Side-chain swaps in a nanobody against a UPF0102 protein

The target was the UPF0102 protein USCGTAYLOR_00065 from Gammaproteobacteria. Nothing here was measured: all structures and effects on binding were computed.

Target sequence: MKTGERGAWAESIALRYLGARGLRLLTRNYRCLAGEIDIVMKDNDTLVFIEVRYRASTDYGSPLETINHTKQTRILKTASHYLLTHRMSTGHAPCRFDVVVVTGVKPCTEWIKAAFQA

Starting nanobody: QVQLQESGGGLVQAGGSLRLSCAASGSINSNILMGWYRQAPGKQRELVAVILSDYPSYADSVKGRFTISRDNAKNTVYLQMDSLRPEDTAVYYCNAYNLLSGGGDYWGQGTQVTVSS

A model of the two together, with the target as the first chain:
């Protein structure tokens, strides 16, 4: 499976995992010139920006990697754009930045709520 | 509780520049979405620019002409407005919104910008 196909698969796994836990999808693959956010969802009244990471199973059980500064920067730039264009429709919802890690091919899924802050 | 006070508005010729300031009385941090809105007579208030942490975004009508920035040490947000046009004439409002807690916005009283042709 090519890297792009694995990424799309991991995003689908994350979406189903989060949907089963009550989150409602707003958009996928939100893009602007500054970057991309993999999934945007609502967790009750909270607007959630979600980064999906795929890992091979060889290191499952190791400490989870945080999102590096460069990636956080691109996510924050893209979120700023999302908030500009959707501010009136998002109302006064709080925001959160989550990470979902999909590991292996039987996948093991880990959801890290509030993985970083703006 | 955050109180916002705008300054820097005024009358300027088309093509000119103004710098608006928004001083916050309470602490602002990277999780406070700061923004500038404007309202021209007879029109709805519109979002002009926002800044999340140090990352700005702009409405298409002002992109390339306006620059939002923040100075957390001074608890102040700026809107540098260059290449002003008569259609930029409006009352400009500063807005603060806490992304962690949600809830209501904090608004300044507004500052008038008038661009003459």
């Amino acid at each position: 499976m090519k890297t792009g196909e694995r990424g799309a698969w991991a995003e689908s796994i994350a979406l189903r995992y989060l949907g089963a836990r009550g989150l409602r999808l707003l958009t996928r693959n939100y893009r602007c010139l500054a970057g991309e956010i993999d999934i945007v969802m609502k967790d009750n009244d909270t607007l959630v920006f979600i980064e999906v990471r795929y890992r091979a199973s060889t290191d499952y059980g190791s400490p989870l990697e945080t999102i590096n500064h460069t990636k956080q920067t691109r996510i924050l730039k893209t979120a700023s754009h999302y908030l500009l264009t959707h501010r009136m429709s998002t109302g006064h919802a709080p925001c959160r930045f989550d990470v979902v890690v999909v590991t292996g091919v039987k996948p093991c899924t880990e959801w890290i709520k509030a993985a970083f802050q703006a | 509780q955050v109180q916002l006070q705008e300054s820097g508005g005024g009358l300027v010729q088309a093509g000119g520049s103004l710098r608006l300031s928004c001083a916050a009385s309470g602490s602002i941090n990277s999780n406070i979405l700061m923004g500038w809105y404007r309202q021209a007579p007879g029109k709805q208030r519109e979002l002009v620019a926002v800044i999340l942490s140090d990352y700005p975004s702009y409405a298409d009508s002002v992109k390339g002409r306006f620059t939002i920035s923040r100075d957390n040490a001074k608890n102040t947000v700026y809107l540098q407005m260059d290449s002003l046009r008569p259609e930029d004439t409006a009352v400009y409002y500063c807005n603060a919104y806490n992304l962690l807690s949600g809830g209501g916005d904090y608004w300044g009283q507004g500052t008038q910008v008038t661009v003459s042709s």

Residues are numbered sequentially along each chain, not by an antibody scheme. The starting design lay along a target helix and the loop and strand that follow it. In CDR2, Tyr55 rested against the target's Thr73, Leu76 and Lys77, and Ser57 hydrogen-bonded to its Ser80 and His81. The binder's Leu33, Leu47 and Val50 covered the target's Leu83 and Leu84. In CDR3, Tyr97 lay against target Arg87, His92 and Ala93, Leu99 paired its backbone with target Cys95, and Asp105 formed a salt bridge with target Arg87. CDR1 reached the target's terminal Ala118.

The first candidate combined Y55G and Y97G, and predicted binding was much weaker. No reliable pose emerged. Binder Tyr55 had hydrogen-bonded to target Thr73, and Tyr97 to the backbone of target His92 and Ala93. Glycine removed both rings and their hydroxyls, probably stripping packing from both ends of the site, though the two losses could not be separated.

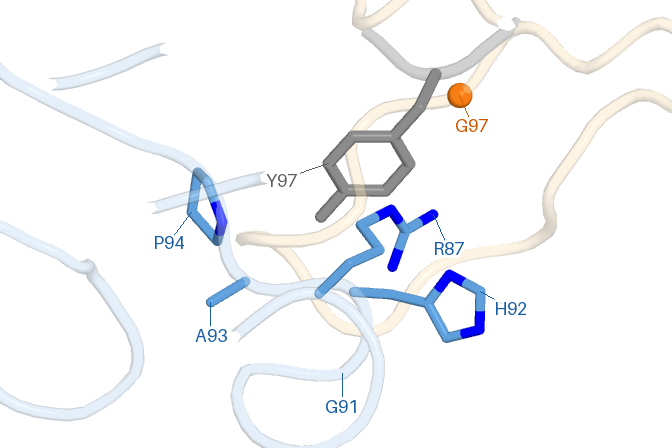
Y97G laid onto the earlier pose near target Arg87, His92 and Ala93, with the old side chain gray, the new one orange and target residues blue. Throughout, dashed lines are the polar contacts of just the one model drawn; the description keeps to bonds found in a majority of the models.

N31E, in CDR1, was predicted to weaken binding greatly and left the placement uncertain. Binder Asn31 had hydrogen-bonded to the backbone of target Ala118. Glutamate is longer and cannot donate that kind of bond, and its charge may have been repelled by the carboxylate ending the modelled target chain.

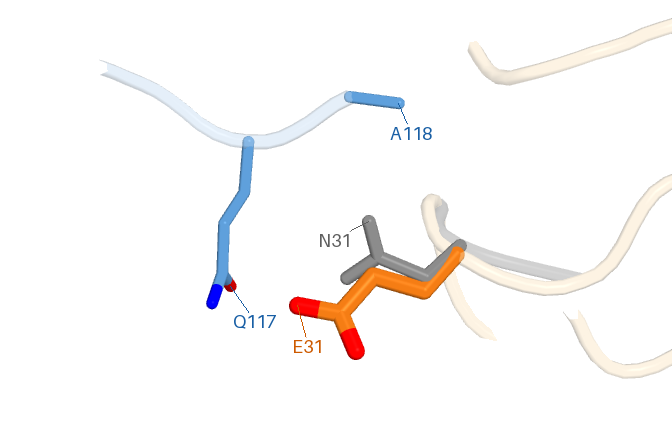
N31E laid onto the earlier pose beside target Gln117 and Ala118.

With S53R, Y55F and G102R together, predicted binding was weaker. Binder Phe55 kept the ring's packing but lost the hydrogen bond to target Thr73. Arg53 only grazed target His69, Leu76 and Ala118, and Arg102 found no lasting partner. The binder's Gly103 also lost its hydrogen bonds to target His92, and Leu52 slipped off target Ser80. The new arginines seemed to offer little in return.

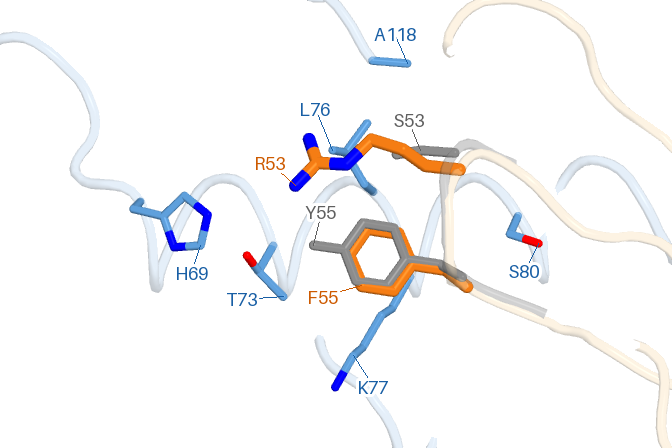
Y55F and S53R near target His69, Thr73, Leu76 and Lys77.

The CDR3 pair Y97R and L99S made predicted binding much weaker, with no dependable pose. Arginine at binder position 97 would put positive charge where tyrosine had touched target Arg87. Serine at 99 would give up leucine's nonpolar contact with target Leu83 and Cys95. Either could have unseated the loop.

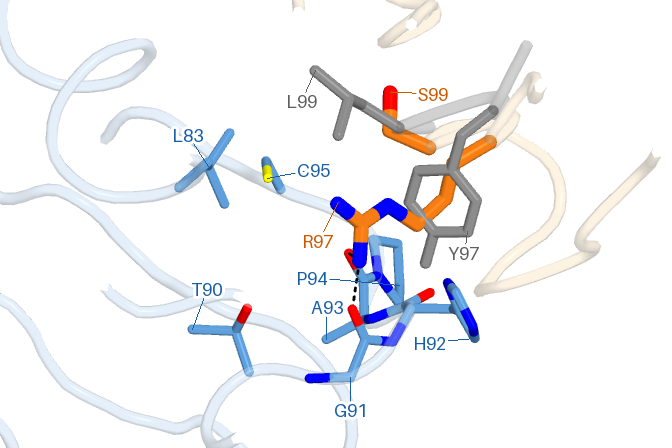
Y97R and L99S near target Leu83, His92, Ala93 and Cys95.

Next came L33I, A59E and G102P, which were predicted to weaken binding sharply. The complex could not be placed with confidence. Binder Leu33 had sat against target Leu83, while Ala59 had just brushed target Leu84, and Gly102 the target's His92 to Pro94 loop. Altered branching, a charge near a leucine and a stiffened CDR3 were all plausible causes.

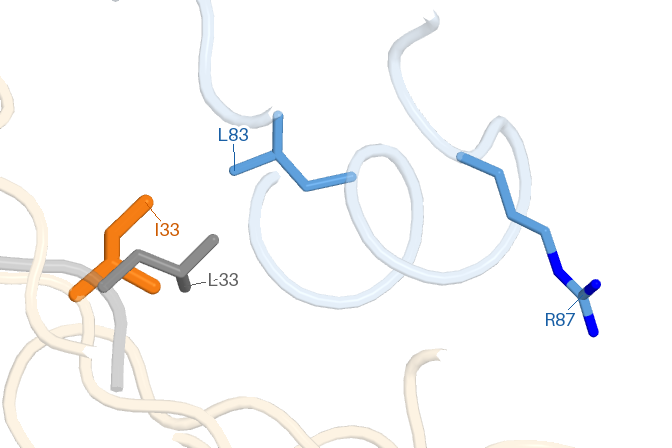
L33I beside target Leu83 and Arg87.

For L33D, Y97D and L99M, predicted binding was far weaker and no trustworthy pose was found. The swaps replaced both binder leucines that had touched target Leu83, one of them with a charged residue, along with the ring beside target Arg87. Burying aspartate against a leucine would be costly, but no single swap could be blamed.

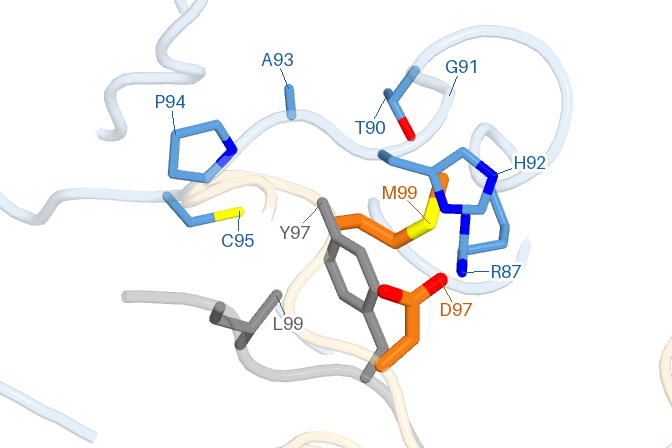
Y97D and L99M laid onto the earlier pose near target Arg87, His92 and Cys95.

The combination of S53R, Y55F and Y97D was predicted to strengthen binding greatly, and all three swaps entered the running best. Binder Asp97 gave up tyrosine's backbone hydrogen bonds but formed a salt bridge with target Arg87 and a hydrogen bond to target His92. Phe55 retained its packing on the target helix, and Arg53 made only light contact. Binder Leu33 replaced Leu47 against target Arg87, and framework Tyr37 reached target Met88, although Gly103 lost its bonds to target His92. The same CDR2 swaps had fared poorly alongside G102R, which pointed to Asp97 as the likely source of the gain. Its earlier poor showing may have reflected the accompanying leucine swaps.

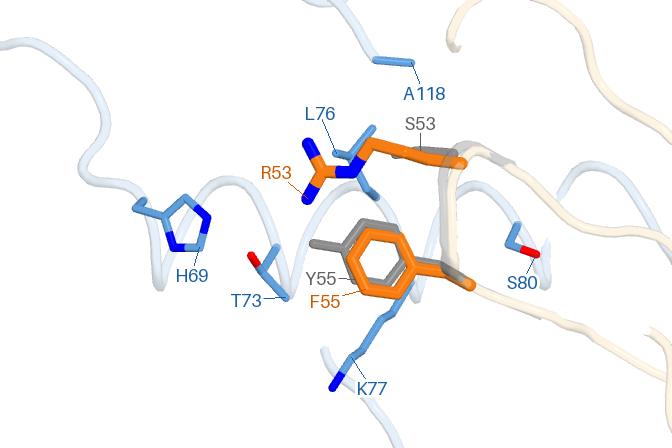
Y55F and S53R with target Thr73, Leu76, Lys77 and Ala118.

D97E with L100V gave weaker predicted binding than this running best. Binder Glu97 kept the salt bridge to target Arg87 and the bond to His92, and Val100, like the leucine before it, hardly met the target. Binder Leu33, however, lost contact with target Arg87. The longer acid may have shifted that arginine, though the valine's part was not separated out.

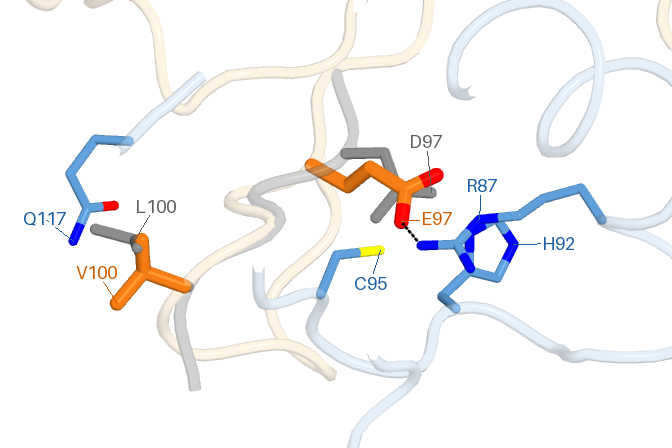
D97E and L100V near target Arg87, His92 and Gln117.

On its own, V50Y in CDR2 was predicted to weaken binding severely, and the pose became unreliable. Binder Val50 had fitted against target Leu84. A tyrosine ring was probably too large for that space against the helix.

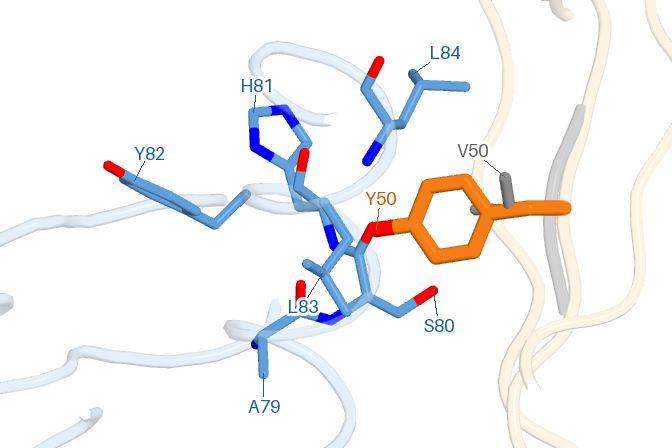
V50Y laid onto the earlier pose near target Ser80, Leu83 and Leu84.

Predicted binding was also much weaker with N31G, F55Y and S57I, which yielded no convincing placement. Binder Asn31 had by now only skimmed the target's tail, and tyrosine at 55 had been accommodated in the starting design. Suspicion therefore fell on Ile57, which could not reproduce serine's hydrogen bonds to target Ser80 and the His81 backbone, but this remained an inference.

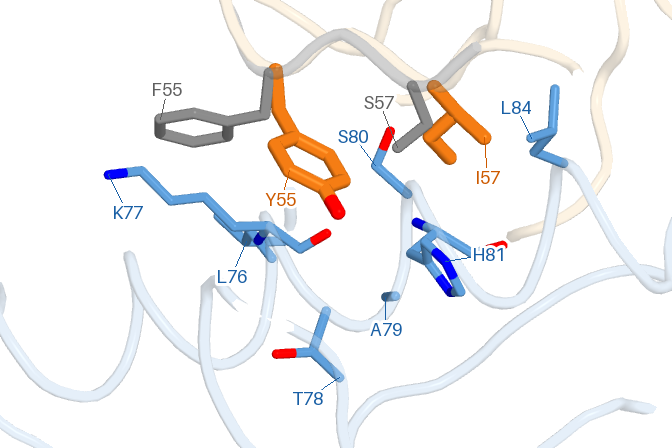
F55Y and S57I laid onto the earlier pose near target Lys77, Ser80 and His81.

G102R alone was predicted to strengthen binding and was carried into the running best. Binder Gly102 had held no stable contact, whereas arginine formed a salt bridge with target Asp45, hydrogen-bonded to the backbone of target Gly91 and lay against Pro94. The same swap had found no partner while binder position 97 was tyrosine, so its benefit may have depended on how CDR3 sat with Asp97.

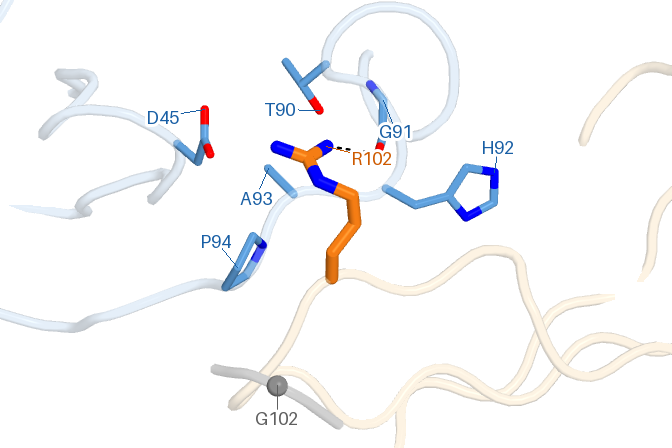
G102R near target Asp45, Gly91 and Pro94, with the old binder laid onto the new pose.

Swapping in Y58M and L99Q left predicted binding much weaker. Binder position 58 stayed at the fringe of target Leu84, but Gln99 lost leucine's packing and backbone hydrogen bond with target Cys95. Binder Arg102 also let go of target Gly91 and Pro94, and Tyr37 of target Met88. A polar side chain at 99 seemed to loosen the surrounding interface.

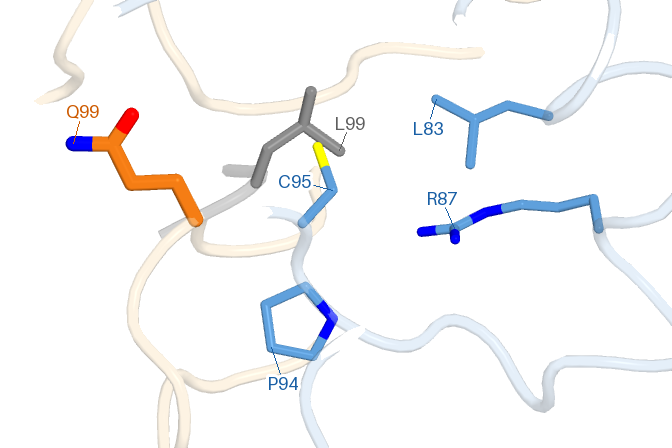
L99Q near target Leu83, Pro94 and Cys95.

With L99E as the only swap, predicted binding was far weaker and no credible pose remained. The binder's leucine had rested on target Cys95, near Leu83. A carboxylate there would probably shed water without finding a partner, consistent with this CDR3 position needing a nonpolar side chain.

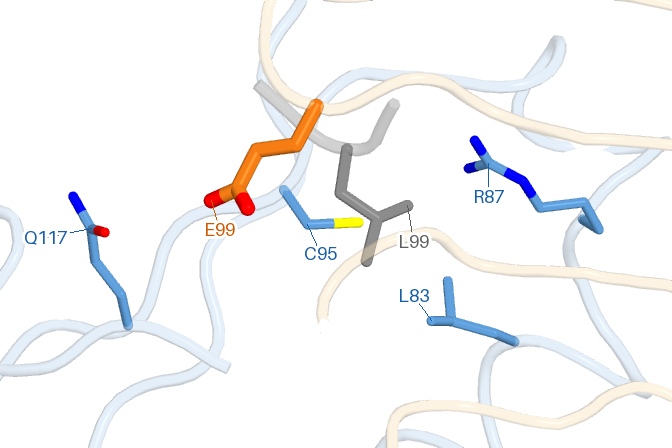
L99E laid onto the earlier pose near target Leu83, Arg87 and Cys95.

L99I was predicted to weaken binding, though less severely. Binder Ile99 preserved both the backbone bond and the packing with target Cys95, and the only loss was the distant contact of binder Leu52 with target Ser80. The contacts did not clearly explain the result, although leucine's shape may simply have fitted better.

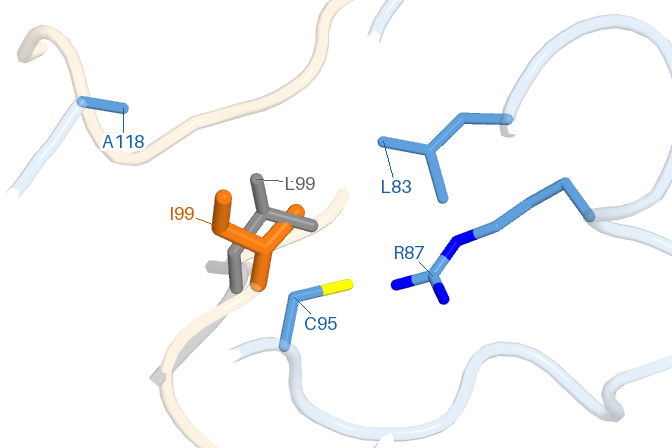
L99I beside target Leu83 and Cys95.

Three CDR2 swaps, R53S, S57E and Y58K, together produced weaker predicted binding. Binder Glu57 still lay against target Ser80, His81 and Leu84 but made none of serine's hydrogen bonds, the most evident local cost. Positions 53 and 58 remained peripheral. Binder Asn31 regained its bond to target Ala118, while Arg102 lost its bond to target Gly91.

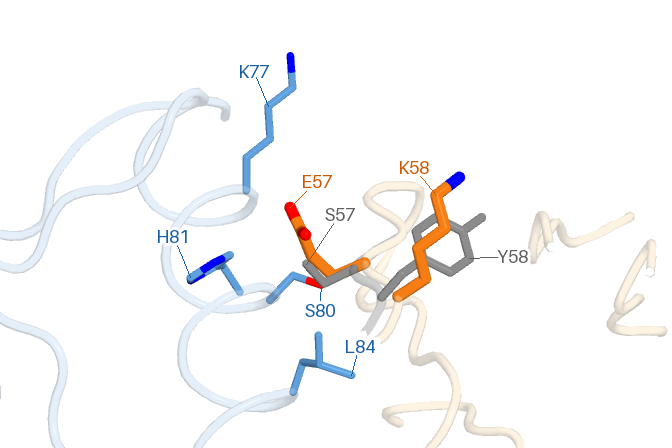
S57E and Y58K near target Ser80, His81 and Leu84.

S30L with S101M left predicted binding essentially unchanged, and neither swap was kept. Binder Leu30 lost serine's hydrogen bond to the target Ala118 backbone, but neighbouring Asn31 bonded there instead. Met101 scarcely reached target Pro94. Binder Leu52 gained contact with target Leu76 as Arg102 lost its bond to target Gly91, so gains and losses appeared to cancel.

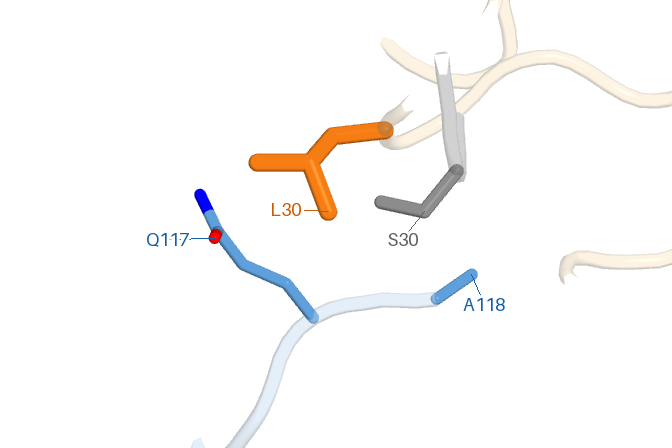
S30L beside target Gln117 and Ala118.

With I32N and Y58F, predicted binding was stronger, and both swaps joined the running best. In CDR1, Asn32 settled against target Ala118, where isoleucine had made no lasting contact, while Phe58 stayed marginal to target Leu84. Binder Leu52 gained packing on target Leu76 and Leu83, and Arg53 on target Ala118. Closer seating of CDR2 may have outweighed the lost hydrogen bonds from binder Ser30 and Asp97 and the lost contact of Arg102 with target Pro94. Neither swap was tested alone.

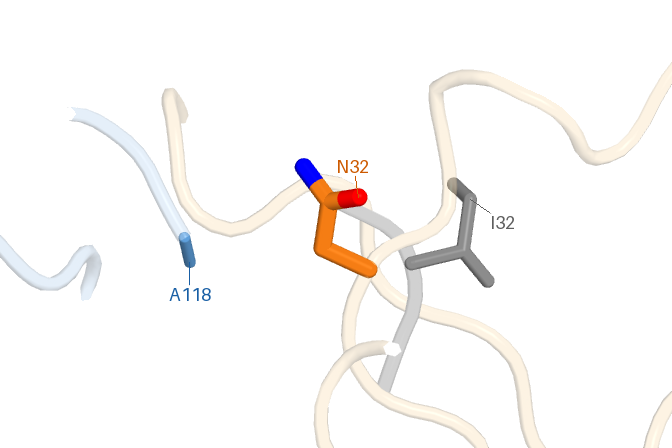
I32N beside target Ala118.

A candidate carrying N32T, D97Y and R102G was predicted to weaken binding greatly and had no well-defined pose. It removed the binder's acidic partner for target Arg87 at position 97 and its basic partner for target Asp45, and changed the residue resting on target Ala118. Losing those salt bridges was the likeliest explanation.

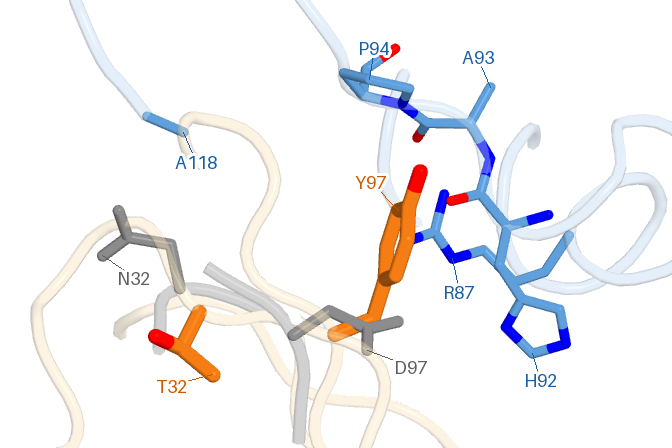
D97Y and N32T laid onto the earlier pose near target Arg87, His92 and Ala118.

The best design overall carried I32N, S53R, Y55F, Y58F, Y97D and G102R. Its predicted binding was much stronger than that of the starting design, and its interface was modelled with confidence.

Final nanobody: QVQLQESGGGLVQAGGSLRLSCAASGSINSNNLMGWYRQAPGKQRELVAVILRDFPSFADSVKGRFTISRDNAKNTVYLQMDSLRPEDTAVYYCNADNLLSRGGDYWGQGTQVTVSS

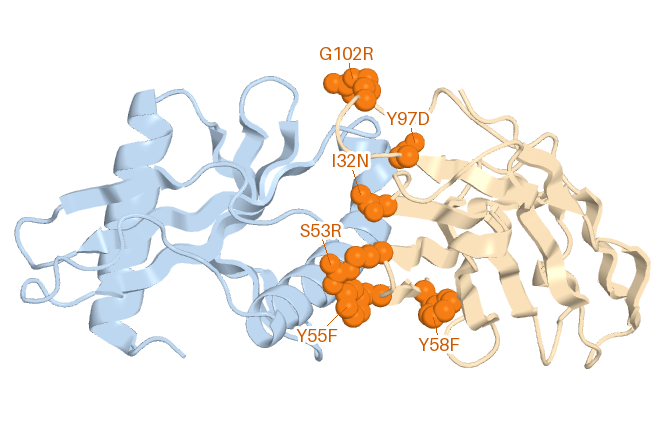
The whole final complex, with the target pale blue, the binder pale orange and side chains that differ from the start as orange spheres.

For this target, the predictions favored nonpolar cover along the helix, with matched charges beside it. Binder Leu33, Leu47, Val50 and Leu52 covered the face bearing target Leu76, Leu83 and Leu84, and an aromatic ring at 55 lay over target Thr73 to Lys77 without needing a hydroxyl. A small hydrogen-bonding serine at binder position 57 suited target Ser80 and His81. In CDR3, the favored set was a short acid at 97 for target Arg87, leucine at 99 against target Cys95 and, with that acid in place, arginine at 102 for target Asp45. The models argued against bulk at binder position 50, an acid at 31 near the target's terminus, and polar, charged or differently branched residues at 99. Less directly, since those swaps came in groups, they also disfavored replacing binder Leu33 or Ser57, or placing positive charge opposite target Arg87.